# Substitutions in a minibinder against a UPF0033 domain protein

The target was a UPF0033 domain-containing protein from Hyphomicrobiales. Its site combined a largely hydrophobic helical patch flanked by aspartates, a neighbouring cysteine-proline loop, the edge of a strand and a long N-terminal loop.

Target sequence: MRSALRMVDSPNKDRAPGFGRRTPAADPVTGELYLDLKGLKCPMPALRTRKALAEAACGTRLVVSCTDPMSVIDIPHLAAETGNVFEGREVTDGVITFRLRKTCAPKTSAPKTGP

Starting binder, a helical design of 74 residues: SNLIEEFKNTVRSQIRNIKEFLRSGAKVPKKLLRDIIKSQKEVLREMEKLRDEPGMERLIREMRRLIRRLERLL

All structures and binding outcomes described here were predicted by computation, not measured. Each mutant was built on the best design so far, called the baseline, and compared with it.

## The helix faces opposite target Pro43 and Pro69

Swapped into the starting design, T10E and S39E impaired predicted binding. Binder Thr10 had grazed target Cys42 and Pro43, and binder Ser39 had rested on target Pro69. The mutant could not be placed reliably. Glu39 may have been repelled by nearby target Asp68, but neither substitution was tested alone.

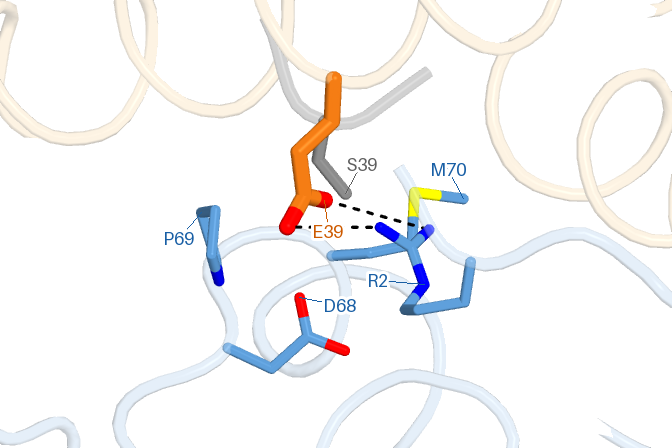
S39E, with the old side chain gray, the new one orange, and target Arg2, Asp68, Pro69 and Met70 blue. Throughout, dashed lines are the polar contacts of just the one model drawn; the text goes by what most predictions agree on, which may be fewer bonds.

The T10S mutant was predicted to bind about as well as the baseline. Binder Ser10 lay against target Pro43, where threonine had made only light contact. The threonine methyl group therefore seemed to add little in this setting, and the baseline stayed unchanged.

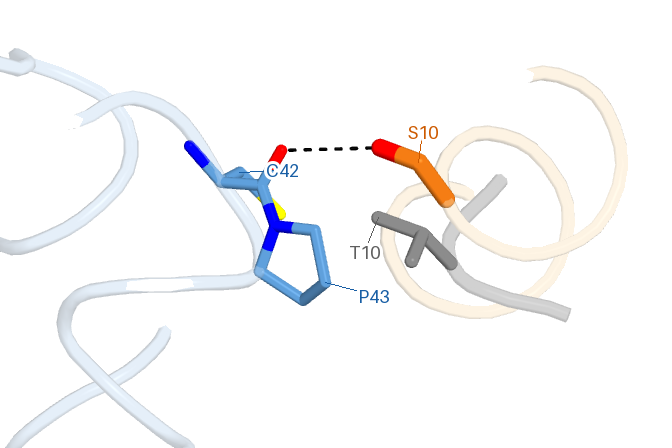
T10S beside target Cys42 and Pro43.

V28L with S39R was flagged as probably far tighter in the predictions. Binder Leu28 touched target Val72, as valine had. On helix 2, Arg39 traded serine's contact with target Pro69 for a salt bridge to Asp68, plus packing and a backbone hydrogen bond at Met7. A long cation reaching that aspartate was a plausible source of the gain, although Leu28 may have contributed. Both were carried forward.

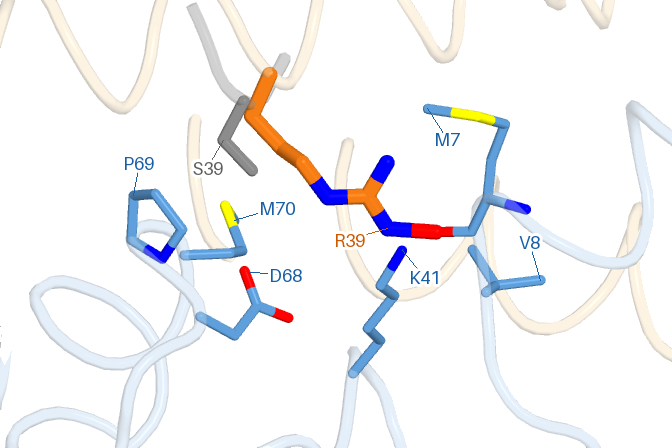
S39R among target Met7, Lys41, Asp68 and Pro69.

A pass on L22I, Q40R and E57K suggested a large loss of predicted binding. Only binder Gln40 had been at the interface, brushing target Met70, and the mutant gave no dependable complex. A bulky, charged arginine might have fitted poorly beside that methionine, though the other substitutions could have disturbed the binder's fold.

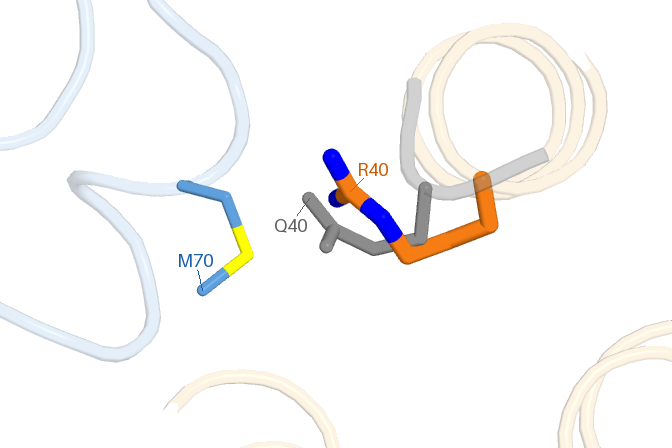
Q40R next to target Met70.

## The rim around target His77

Introduced alone, E20A improved predicted binding and joined the baseline. On binder helix 1, Glu20 had leaned on target His77, which alanine only skimmed. The contacts did not explain the gain. Alanine's preference for helices, or the removal of a charge with no salt-bridge partner, might have helped.

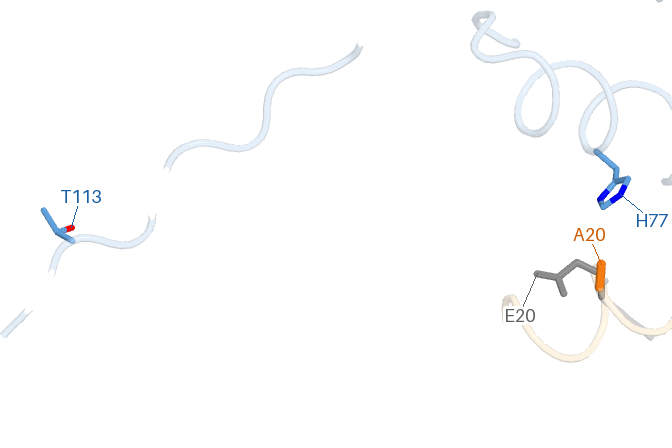
E20A with target His77 and Thr113.

The N17R mutant was predicted to bind far worse. Binder Asn17, on helix 1, had hydrogen-bonded to target Asp74 and His77 while lying against the histidine. With arginine, no convincing bound arrangement emerged. Although arginine could in principle pair with aspartate, this spot appeared to need the short reach and hydrogen-bond geometry of asparagine.

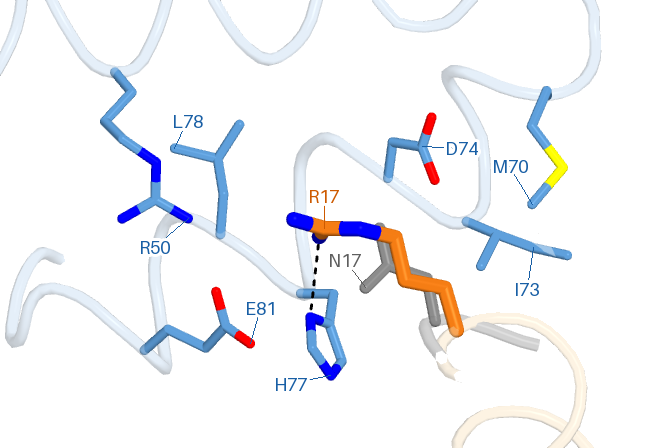
N17R near target Ile73, Asp74, His77 and Glu81.

E6Y, N17W and L32I together were predicted to be far looser than the baseline. Binder Glu6 had hydrogen-bonded to target Ser10 and Asn12, and binder Leu32 had covered target Val72, Arg89 and Val91. The mutant's placement was too uncertain to assign new contacts. Replacing Asn17 with a large ring was a likely cause, given N17R, but was not isolated.

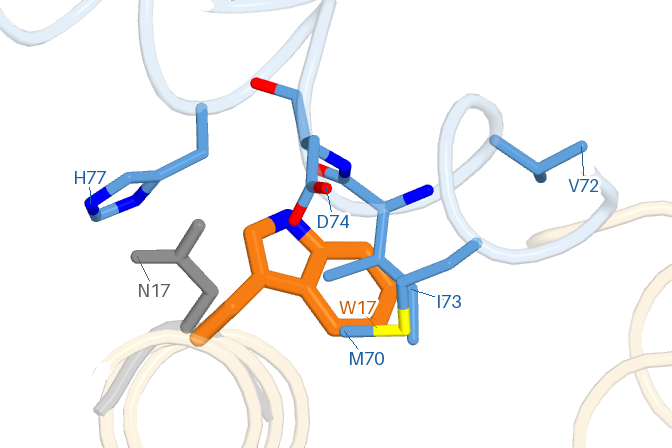
N17W, laid onto the earlier design's pose, near target Ile73, Asp74 and His77.

## The target's N-terminal and Cys42 loops

Modelling T10A, L22I and A26E pointed to much weaker binding. Binder Thr10 had by now settled against target Val8, Cys42 and Pro43, whereas alanine reached only Pro43. Binder position 22 stayed off the interface, and Glu26, in a binder loop, gained a salt bridge to target Arg89. Binder Phe7 and Glu6 lost contacts along the target's N-terminal loop, which may have outweighed that bridge.

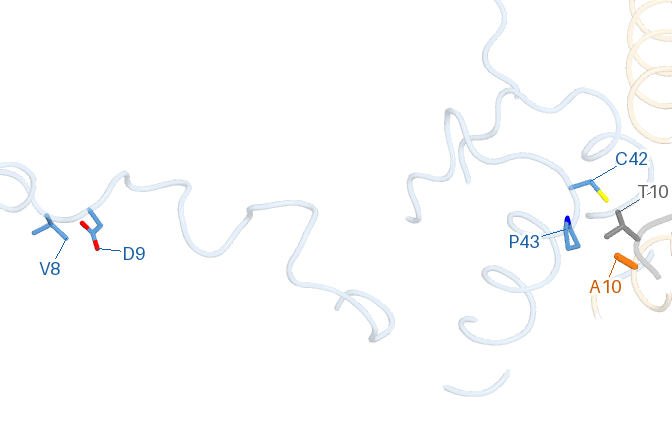
T10A beside target Val8, Asp9, Cys42 and Pro43.

Placed in the baseline, F7Y, N17A and L32Y sharply impaired predicted binding. The binder shifted, and its residue 7 left target Ala4, Leu5 and Val8 for Pro43. Binder Tyr32 retained only target Val72. Binder Ala17 still touched target His77 but lacked the hydrogen bonds, consistent with a need for asparagine, although any of the three substitutions could have mattered.

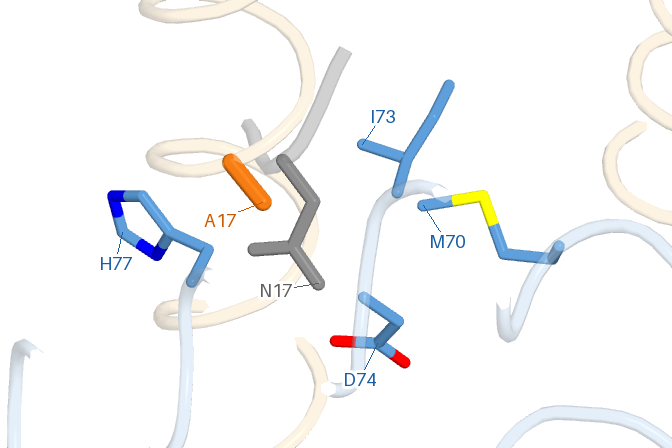
N17A facing target Met70, Ile73, Asp74 and His77.

The mutant carrying L3M and E46I was predicted to bind worse. Binder Glu46, on helix 2, had hydrogen-bonded to target Ser3 and the Ala4 backbone; isoleucine made no lasting contact. Binder Met3 only grazed target Leu5, where leucine had sat firmly, and the binder moved. A looser hold on the N-terminal loop was a reasonable reading of the pair.

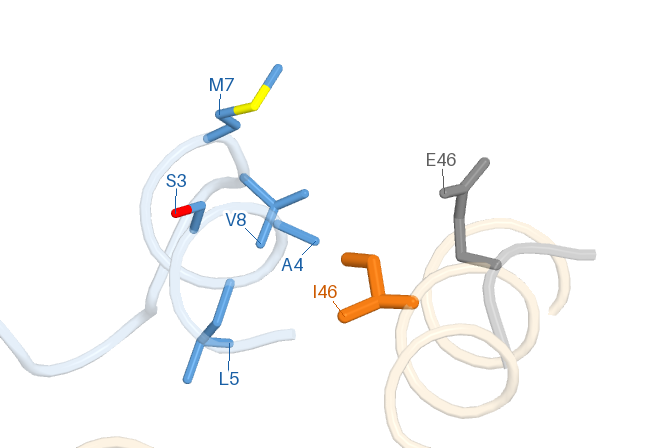
E46I alongside target Ser3, Ala4, Leu5 and Met7.

Q14Y, I18L and K49Q were flagged as probably much looser in the model. Binder Gln14 and Ile18 had both pressed on target Met70, with Gln14 also reaching Cys42, while binder Lys49 had scarcely met target Ser3. No reliable complex was obtained. An aromatic ring and a differently branched neighbour may have spoiled the fit around Met70.

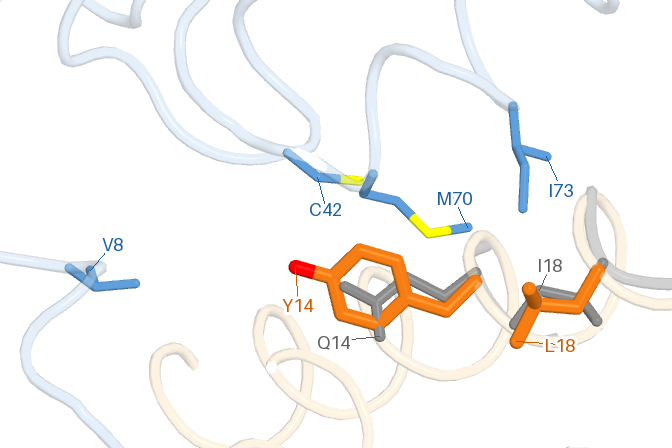
Q14Y and I18L with target Val8, Cys42, Met70 and Ile73.

## Helix 2 along target Asp68 to Val72

A check of L32F, V43L and E46R showed a steep fall in predicted binding. Binder Leu32 had occupied the target's Val72 and Val91 patch, and binder Val43 and Glu46 had bordered target Met7. The mutant had no trustworthy placement, so crowding by larger side chains could not be distinguished from the charge reversal.

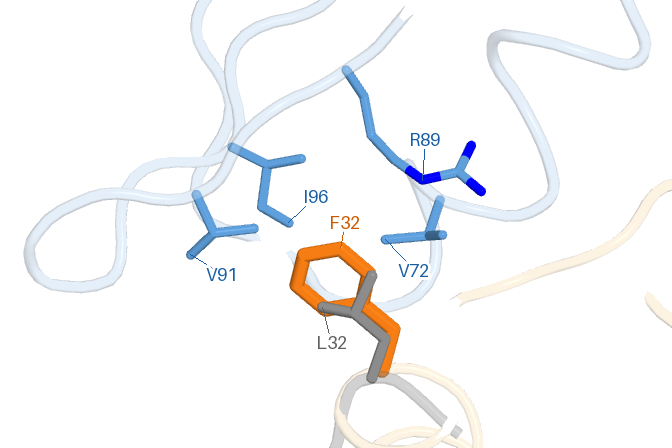
L32F among target Val72, Arg89, Val91 and Ile96.

Swapped into the baseline, L3M, L32F and R39E greatly weakened predicted binding. Binder Phe32 kept leucine's partners, while Met3 lost target Leu5. Binder Glu39 gave up arginine's bonds to target Met7 and Asp68, and now placed a negative charge near that aspartate. This repulsion seemed the likeliest problem, despite a new salt bridge to target Lys41.

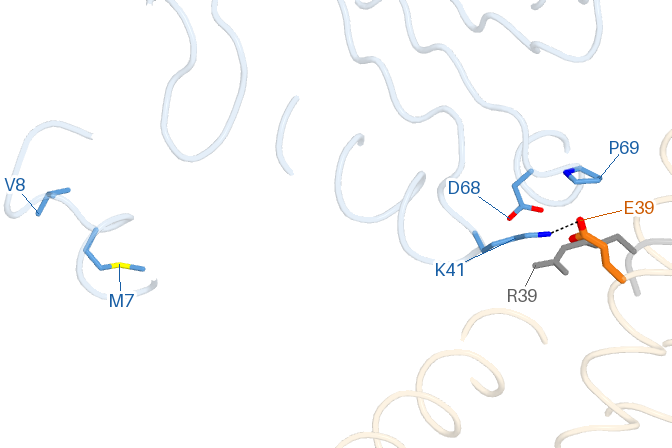
R39E near target Met7, Lys41, Asp68 and Pro69.

The G25N, R39S and Q40E mutant was expected to bind far less well. Binder Ser39 kept only target Pro69, binder Glu40 lay more closely on target Met70, and binder Asn25 made no steady contact. Losing the Asp68 salt bridge probably hurt even without a charge reversal at position 39, though an acid against methionine could also have been costly.

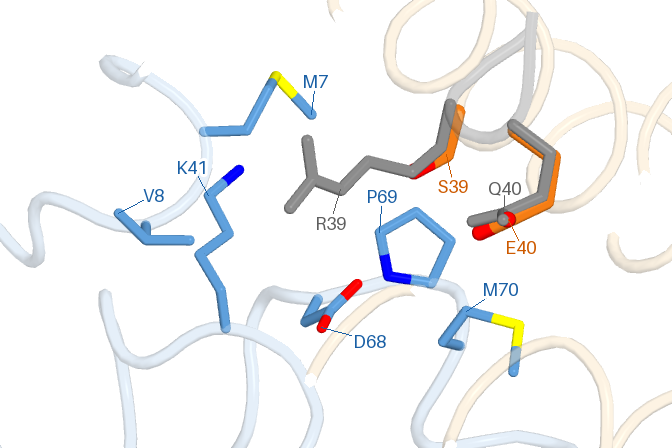
R39S and Q40E with target Met7, Asp68, Pro69 and Met70.

## The N-terminal edge and the hydrophobic centre

L3M, F7S and S13Y together were predicted to be tighter, and all were carried forward. Binder Ser13 had lacked a stable partner, whereas Tyr13 lay on target Cys42 and Pro43. Binder Met3 moved to target Ala4, and Ser7 kept only target Leu5. Binder Thr10 gained a hydrogen bond to the target Asp9 backbone, while binder Arg39 and Glu46 lost their backbone hydrogen bonds. Aromatic rings often pack well on proline, which could explain the gain, but tyrosine was not tested alone.

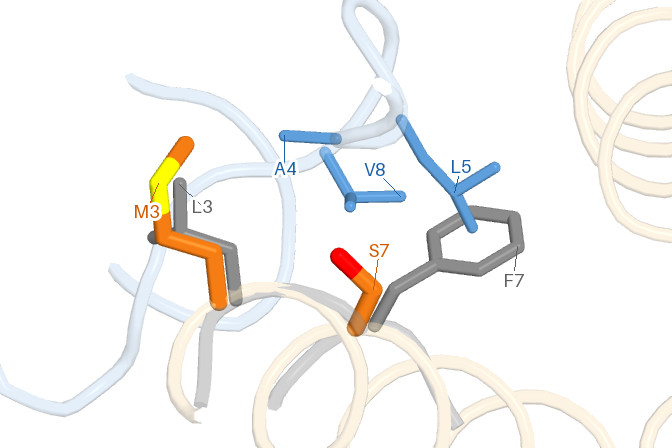
F7S and L3M beside target Ala4, Leu5 and Val8.

A pass on I36K indicated a large drop in predicted binding. Binder Ile36, on helix 2, had nestled among target Pro69, Val72 and Ile73, and the mutant could not be positioned with confidence. Burying a charged amine in that nonpolar patch probably cost hydration without supplying a partner.

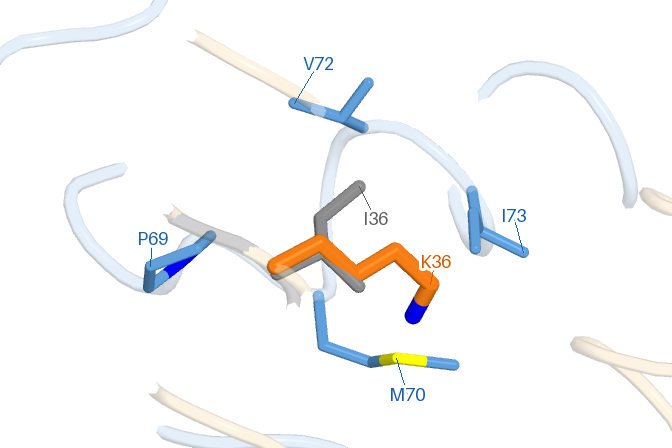
I36K, laid onto the earlier design's pose, among target Pro69, Met70, Val72 and Ile73.

Added to the baseline, E6F, E46L and L50F left predicted binding about the same and were not kept. Binder Glu6 had hydrogen-bonded to target Ser10 and Asn12, Glu46 had paired with target Arg6, and Leu50 had touched target Ser3 and Leu5. The binder shifted, and none of the replacements held a steady contact. The contacts did not explain the tie, though these loop interactions may have contributed little in this background.

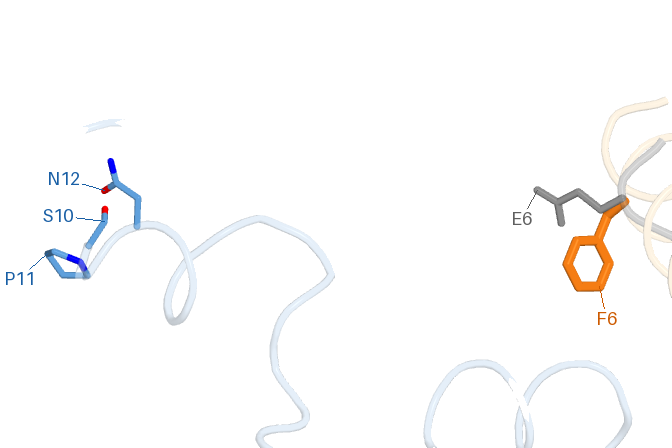
E6F beside target Ser10, Pro11 and Asn12.

## The interface as a whole

The best design carried L3M, F7S, S13Y, E20A, V28L and S39R. It was predicted to bind far better than the start, with a confidently modelled interface.

Final sequence: SNMIEESKNTVRYQIRNIKAFLRSGAKLPKKLLRDIIKRQKEVLREMEKLRDEPGMERLIREMRRLIRRLERLL

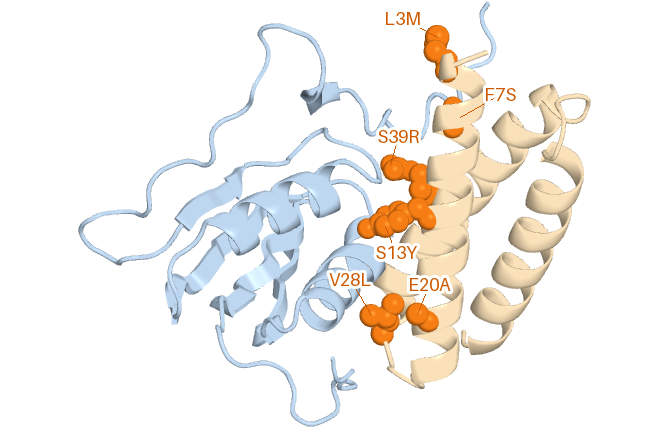
The whole final complex, with the target pale blue, the binder pale orange and side chains that differ from the start as orange spheres.

The predictions favored a nonpolar centre, with binder Ile36, Leu32 and Leu28 covering the patch around target Val72, and binder Gln14 and Ile18 fitted against target Met70. Two polar anchors flanked it: a short amide at binder position 17 for target Asp74 and His77, and a long cation at 39 for target Asp68. Alanine was preferred to glutamate at binder position 20, and threonine or serine served at 10. Binder Tyr13, over target Cys42 and Pro43, was favored in combination with Met3 and Ser7.

The clearest things to avoid were lysine at binder position 36 and arginine at 17. Combined mutants also argued against other replacements of Asn17, an acid at 39, a charge at 40 and extra bulk around target Met70. Contacts with the target's N-terminal loop varied among well-ranked designs and appeared to allow the most freedom.